The starting design was a nanobody modelled against a largely helical face of a GYD domain-containing protein from Trebonia sp., which it engaged with all three CDR loops and part of its framework.

Target sequence: MSTYLYHLVQTPATLAKLIAAPEDRRQTIEPIYKAVGGSVLGFWYGVGGTDVYVLGDLPDDVVATALATRVTSSGAFSSVTTTKLLTVADMLTALGGSAATAAYRAPGEPA

Starting nanobody: QVQLVESGGGLVQAGGSLRLSCAASGFTRDDEVMAWYRQAPGKEREWVAAILEWMNITRYADSVKGRFTISRDNAKNTVYLQMNSLKPEDTAVYYCNVVDWENPWDDELYWGQGTQVTVSA

Predicted structure:
């Protein structure tokens, strides 16, 4: 189970459809997340209404990509961006590992 | 109208096997997410397994990995849950669920009536 942030940009055609028939898109997508064992943690619009941000938990990168590509193929969005997020605990683990691997040579430094 | 009917539940001894079926009707599409959930008495409904039909991707809750297998018969629009090496903690009512992903404006969430699985020690 990992946390992903989707950033979606709605097309003018999608906005026109939503103006004509407004709907709660968070309620629409929550069953999709639940069906794959995930959950929606947050759902926001950017000011101006074209940007959509969905924060949620999904099983892994393959499931997250399958959902993202399915959404992209619908044509409802001009852009779909997926960001996999680290927890604070994950970051602390990574920082501890960096301290343990002191042998890193920066590009251009002598062997 | 979409209808879901679960079957195949029953009483089984620990270490035994059962195969659950979910017959779905009223679908005109074959790009759905189909899932199994379970609910033990006094607990919240929990996700067990899913199949993403358009990618043929299966995923499982950690508690059932290696013991349960989800599959689908596309010709009969039926989803199966093969449950092997059953444990008393698998005792629950098992529900199937279908989410239509094809149209983001017309996503539907349907539940069956459930089938009881009881695993005796």
């Amino acid at each position: 189970m990992s946390t992903y942030l989707y950033h979606l940009v709605q097309t003018p055609a999608t906005l026109a459809k939503l103006i004509a028939a407004p709907e709660d898109r968070r309620q629409t997508i929550e069953p999709i997340y639940k069906a794959v064992g995930g959950s929606v943690l947050g759902f926001w619009y950017g000011v101006g209404g074209t940007d959509v941000y969905v924060l949620g938990d999904l099983p892994d990168d393959v499931v997250a990509t399958a959902l993202a590509t399915r959404v992209t193929s619908s044509g409802a969005f001009s852009s779909v961006t997926t960001t996999k997020l680290l927890t604070v605990a994950d970051m602390l683990t990574a920082l501890g590992g960096s301290a343990a691997t002191a042998a890193y040579r920066a590009p251009g430094e002598p062997a | 109208q979409v209808q879901l009917v679960e079957s195949g539940g029953g009483l089984v001894q620990a270490g035994g096997s059962l195969r659950l079926s979910c017959a779905a009707s009223g679908f005109t599409r074959d790009d759905e997410v189909m899932a199994w959930y379970r609910q033990a008495p006094g607990k919240e409904r929990e996700w067990v397994a899913a199949i993403l039909e358009w990618m043929n991707i299966t995923r499982y809750a950690d508690s059932v990995k290696g013991r349960f297998t989800i599959s689908r018969d596309n010709a009969k629009n039926t989803v199966y849950l093969q449950m092997n090496s059953l444990k008393p903690e698998d005792t629950a009512v098992y529900y199937c669920n279908v989410v239509d992903w094809e149209n983001p404006w017309d996503d539907e969430l349907y539940w069956g009536q459930g089938t009881q699985v009881t695993v005796s020690a």

Residues are numbered sequentially along each chain, without an antibody numbering scheme. All structures and binding effects described here were computed, and none was measured at the bench.

The binder's framework residues Tyr37 and Trp47 hydrogen-bonded to the target backbone around Lys34 and Ala35. In CDR1, Asp31 formed a salt bridge with target Arg70. In CDR2, Arg59 formed another with target Asp60, and Trp54 lay against target Leu67 and Arg70. CDR3 covered the target from Arg25 to Ala35. This design was the first lead.

The first candidate combined A50H, L52N and P104N and was predicted to be very harmful. Binder Ala50 and Leu52 had sat by target Val36, while the Pro104 backbone bonded to target Arg25. The variant could not be placed reliably, so it remained unclear whether polar groups beside the valine or a loosened CDR3 mattered more.

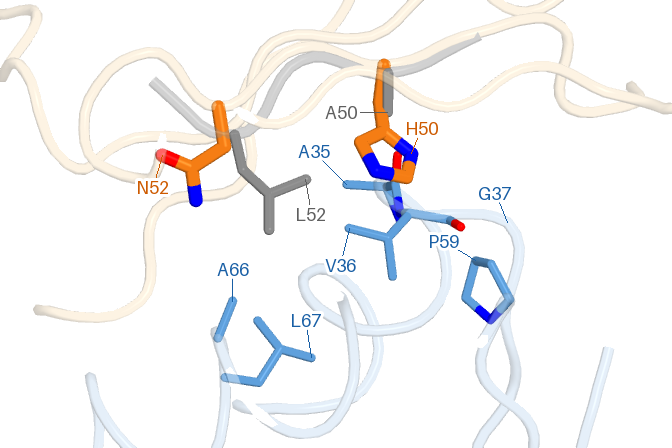
A50H and L52N, overlaid on the earlier pose near target Ala35, Val36 and Leu67, with old side chains gray, new ones orange and target residues blue. Dashes in these pictures mark polar contacts in a single prediction; some don't hold up in repeat predictions, and the text doesn't count them.

R59A with E102Q was predicted to be harmful. Alanine reached target Pro59 but gave up the arginine's salt bridge to Asp60 and its contact with Val63. Binder position 102 only grazed target Arg70 in either form, making the lost arginine the likelier cause.

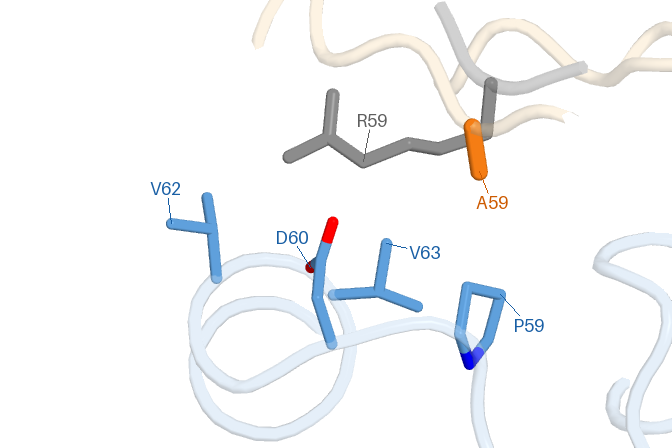
R59A beside target Pro59, Asp60 and Val63.

Next came D31K, I57L and W101M, together predicted to be helpful, and this candidate became the current lead. In CDR2, Leu57 settled against target Val62 and Val63, which isoleucine had only brushed. The flexible Met101 kept contact with target Ile32 and Arg70 and exchanged Val71 for Leu67. Better nonpolar fit may have outweighed the change at binder position 31, where a salt bridge gave way to a positive charge near target Arg70.

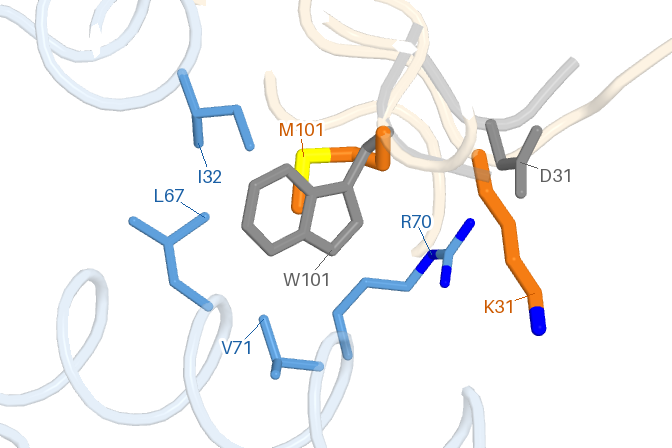
W101M and D31K with target Ile32, Leu67, Arg70 and Val71.

The pairing of V33I and W105M also proved helpful in the prediction and was carried forward. The slightly longer Ile33 in CDR1 reached target Val36 as well as Ala35, plausibly filling spare room. Binder Trp105 had by then only skimmed target Glu23, and methionine made similarly faint contact near Thr28 and Pro31.

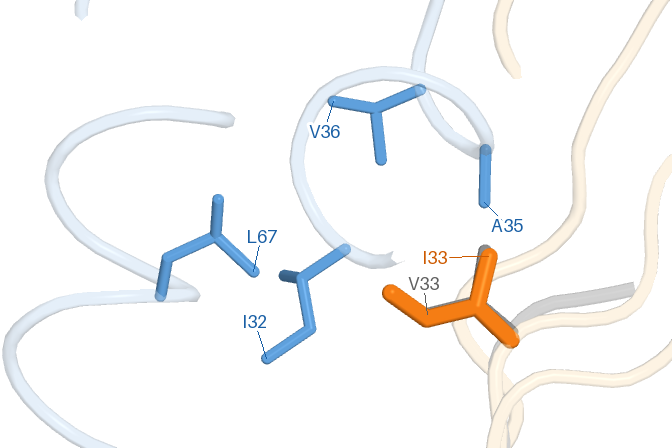
V33I near target Ile32, Ala35 and Val36.

K31P and L52T were predicted to be harmless but brought no gain, so the current lead stood. Both positions lost their hold on the target, at Arg70 and Val36 respectively. Binder Glu32 formed a salt bridge with Arg70 and Trp54 reached target Ala66, perhaps compensating, although binder Arg29 also moved near Arg70.

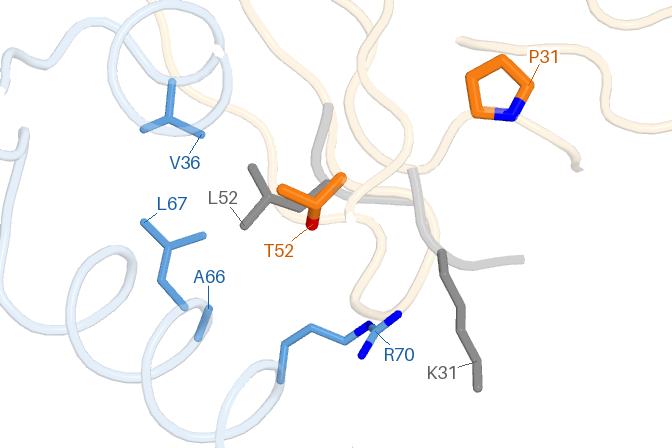
L52T and K31P with target Val36, Leu67 and Arg70.

A candidate bearing A50L, L57I and V99L was computed to be severely harmful. Binder Leu50 gained contact with target Val36, but Ile57 lost target Val63 and Leu99 lost target Ala35. All three side chains stayed hydrophobic, which suggested a problem of shape or crowding.

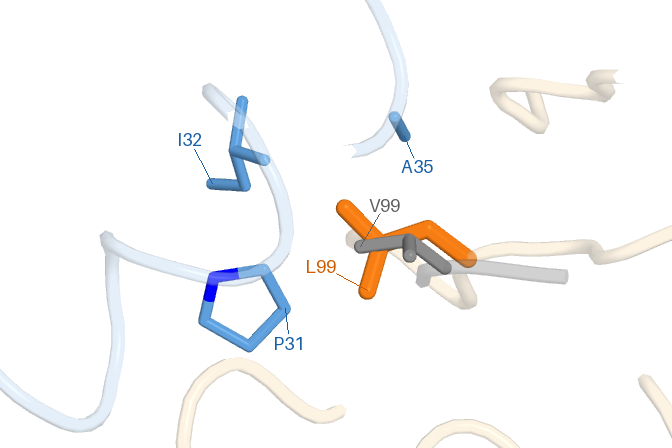
V99L against target Pro31, Ile32 and Ala35.

For A35I, L52I and W54Y, the predicted effect was harmful. Binder Ile35 still met target Ala35, and Ile52 added target Val63. Tyr54 bonded to the backbone of target Ala66 but lacked tryptophan's contact with Leu67. Elsewhere, binder Tyr37 lost its bond to target Lys34, and Lys31 and Val99 also gave up contacts, so the local gains may have come with a poorer overall fit.

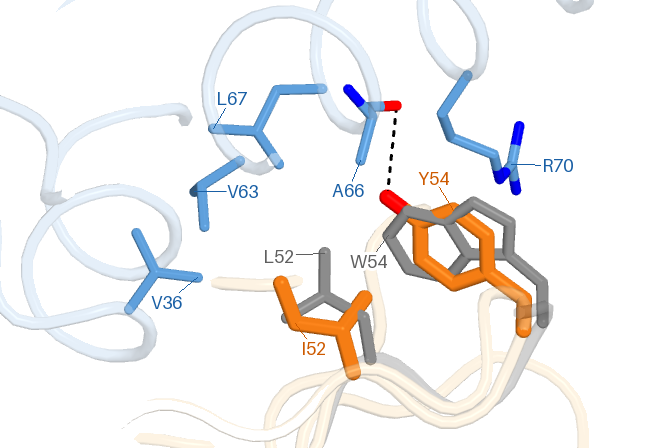
W54Y and L52I among target Val36, Val63, Ala66, Leu67 and Arg70.

L57Y together with M105Q was likewise predicted to be harmful. Tyrosine kept leucine's contacts with target Val62 and Val63 and added a hydrogen bond to Asp60, but binder Arg59 slipped off Val63, possibly displaced by the ring. Gln105 lacked even methionine's faint contacts.

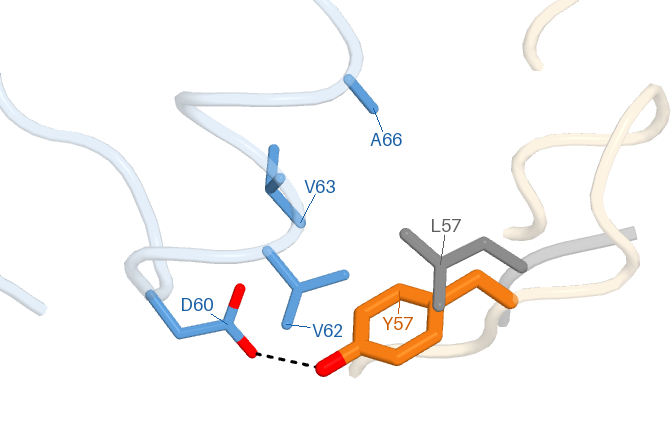
L57Y beside target Asp60, Val62 and Val63.

D107I and L109N were predicted to be helpful, and the candidate replaced the current lead. Neither CDR3 position had been holding the target consistently. Now Ile107 rested on target Thr28 and Ile32, a surface better suited to a hydrocarbon than a carboxylate, and Asn109 met target Pro31. The loop appeared to reseat, with the backbones of binder Glu102 and Pro104 bonding to target Arg70 and Arg25, respectively.

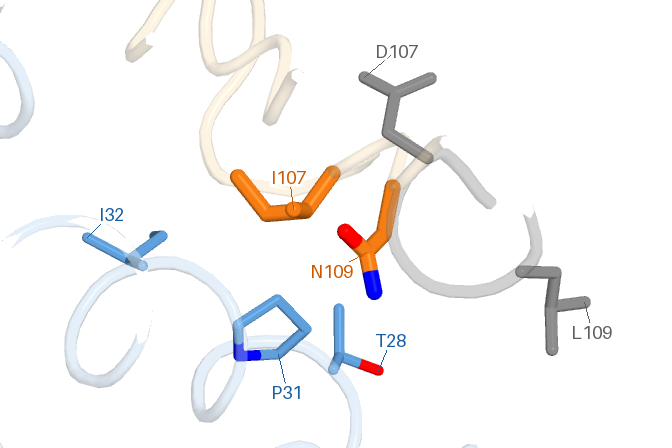
D107I and L109N with target Thr28, Pro31 and Ile32, the old binder overlaid on the new pose.

The prediction for R59P with N97Q was strongly harmful. Proline touched target Pro59 and Val63 but could not pair with Asp60, and binder position 97 remained marginal. Despite some new CDR3 contacts, the bonds from binder Tyr37 to target Ala35 and from binder Glu102 to target Arg70 disappeared.

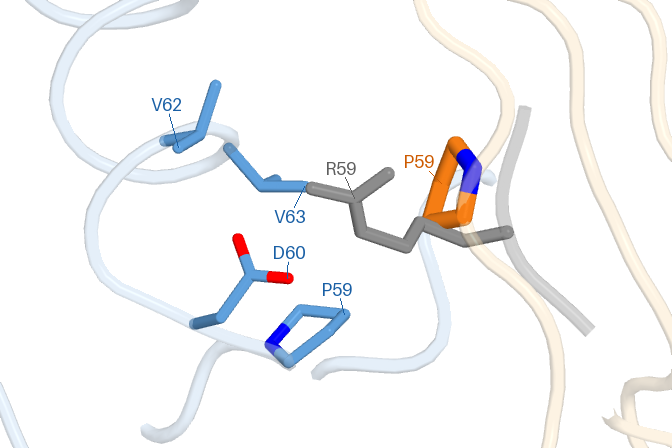
R59P near target Pro59, Asp60 and Val63.

W54H, L57I and V99Y were jointly predicted to be very harmful. The smaller His54 left target Leu67 and scarcely reached Arg70, and Ile57 again missed target Val63. Tyr99 bonded to the backbone of target Pro31 and touched Ala35, but lost Ile32. Thinner coverage of several nonpolar patches offered a likely explanation.

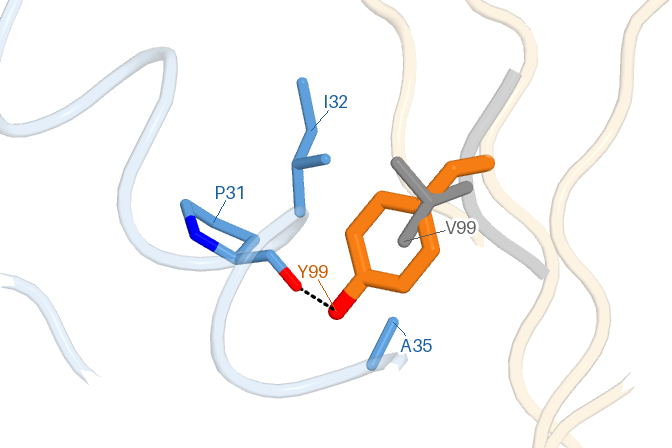
V99Y with target Pro31, Ile32 and Ala35.

M101Q and I107N made a candidate that was harmful by prediction. Gln101 retained target Ile32 but lost Leu67 and Arg70, while Asn107 only brushed target Thr28 and Ile32. These amides were near the size of the side chains they replaced, suggesting that hydrophobic character mattered at one or both sites.

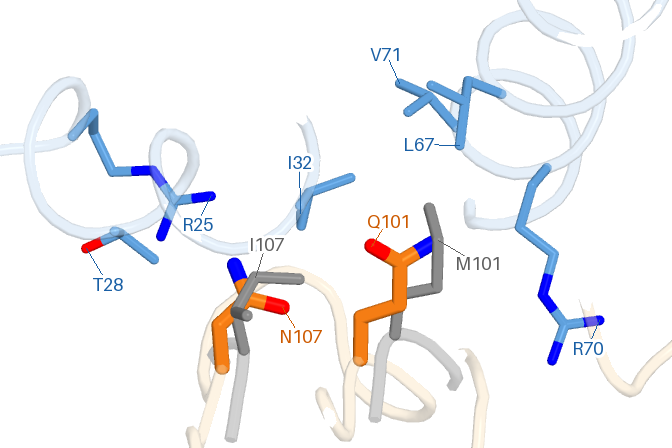
M101Q and I107N near target Thr28, Ile32, Leu67 and Arg70.

Combining L57S, R59D and N97H was predicted to be highly harmful. Serine was too short to cover target Val62 and Val63, and binder Asp59 set a negative charge beside target Asp60, presumably turning attraction into repulsion. His97 stayed at the fringe of the interface.

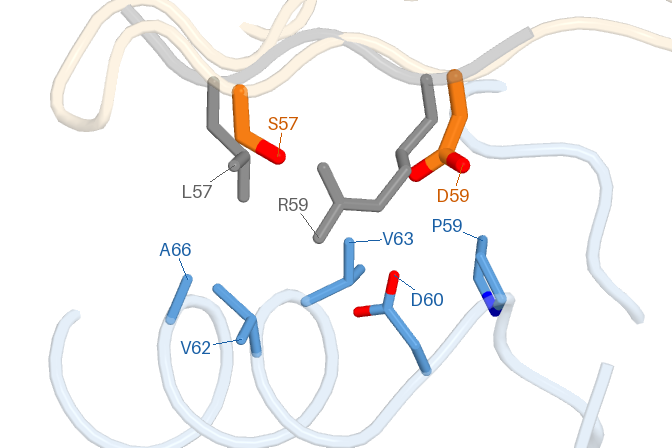
R59D and L57S facing target Asp60, Val62 and Val63.

K31N with E102Q came out as harmless in the prediction, without displacing the current lead. Asn31 replaced lysine's like-charge approach to target Arg70 with a hydrogen bond, while binder position 102 lost its backbone bond to the same arginine. The two effects might have cancelled.

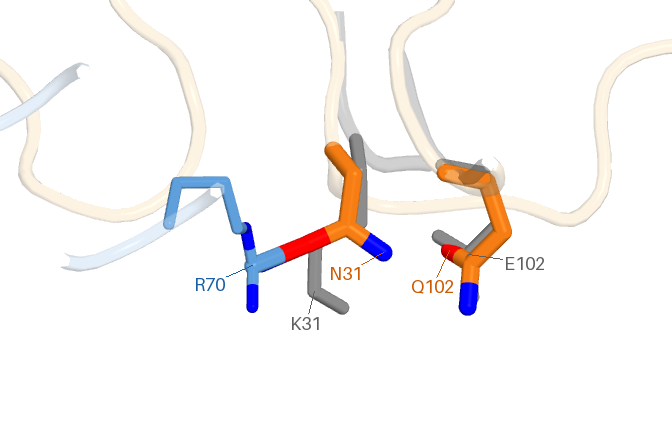
K31N and E102Q around target Arg70.

Paired instead with D106N, K31N was again predicted to be harmless and was not kept. Asn31 bonded to target Arg70 as before, and binder position 106 had no lasting contact in either form. Removing the like charge therefore seemed to be worth little.

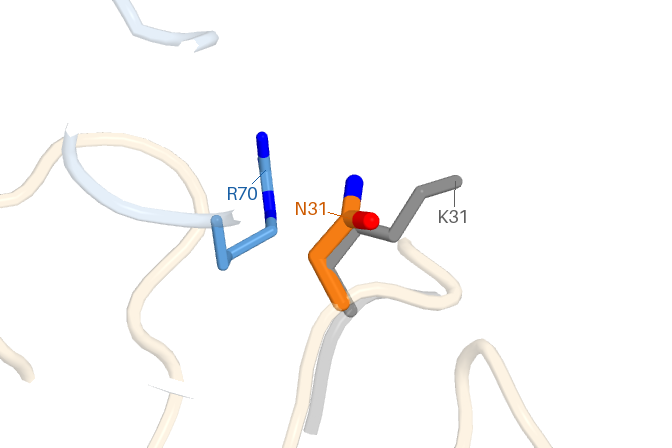
K31N beside target Arg70.

The mutations L52I, R59W and N97T were predicted to be very harmful. Binder positions 52 and 97 had little contact before or after. Tryptophan covered target Val63 but supplied no charge for Asp60, and binder Leu57 lost its own contact with Val63. The CDR3 backbone bonds to target Arg25 and Arg70 also vanished. Bulk apparently could not stand in for the salt bridge.

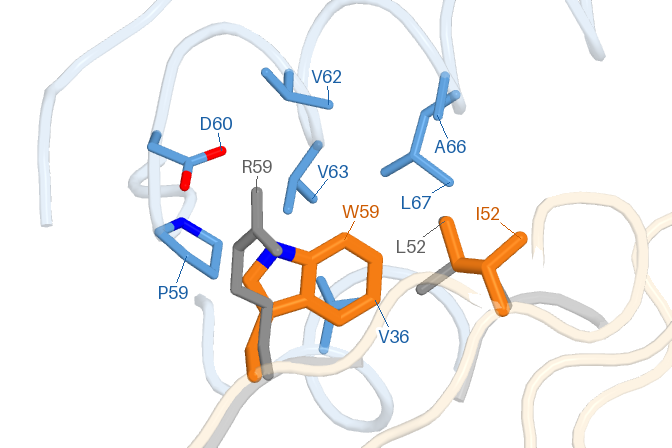
R59W and L52I with target Val36, Asp60, Val63 and Ala66.

A candidate with K31R and V99Y was computed to be severely harmful. Arg31 kept a like charge near target Arg70 and added a backbone bond to it. Tyr99 again bonded to target Pro31 while abandoning Ile32, and binder Ile33 and Asn109 lost contact with target Ile32 and Pro31, respectively. Since binder position 31 had tolerated varied residues, the bulky tyrosine was the likelier cause.

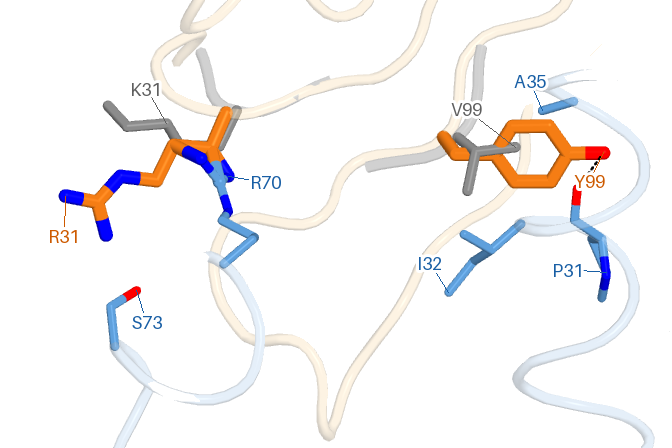
V99Y and K31R with target Pro31, Ile32, Ala35 and Arg70.

The best design overall carried D31K, V33I, I57L, W101M, W105M, D107I and L109N, and its predicted binding was far better than that of the start. In its confidently modelled interface, binder Met105 had come to lie among target Thr14, Leu18, Arg25, Ala76 and Phe77.

Final nanobody: QVQLVESGGGLVQAGGSLRLSCAASGFTRDKEIMAWYRQAPGKEREWVAAILEWMNLTRYADSVKGRFTISRDNAKNTVYLQMNSLKPEDTAVYYCNVVDMENPMDIENYWGQGTQVTVSA

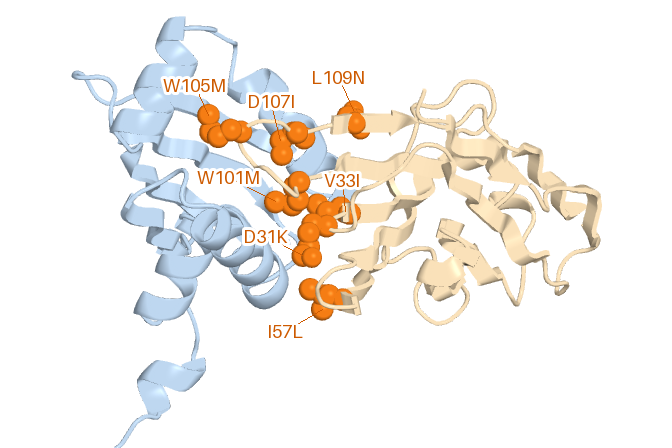
The final complex, with the target pale blue, the binder pale orange and side chains that differ from the start as orange spheres.

For this target, the predictions favored well-fitted nonpolar side chains backed by a salt bridge and backbone hydrogen bonds. The target patch from Thr28 to Val36 suited compact aliphatic residues, here binder Ile33, Val99 and Ile107. Target Leu67 and Arg70 were well covered by binder Trp54 and Met101, the Val62 and Val63 pair by Leu57, and the site near Leu18 and Phe77 by Met105. Binder Arg59 appeared important as the partner of target Asp60, since every candidate that replaced it fared worse. Framework Tyr37 and Trp47, never varied, bonded to the target backbone, whereas binder position 31 seemed permissive.

Because mutations were always tested in groups, these preferences remain inferences. The predictions argued against enlarging binder position 99, putting a smaller ring at 54, placing polar residues at 57, 101 or 107, and trading nonpolar contact for an extra hydrogen bond.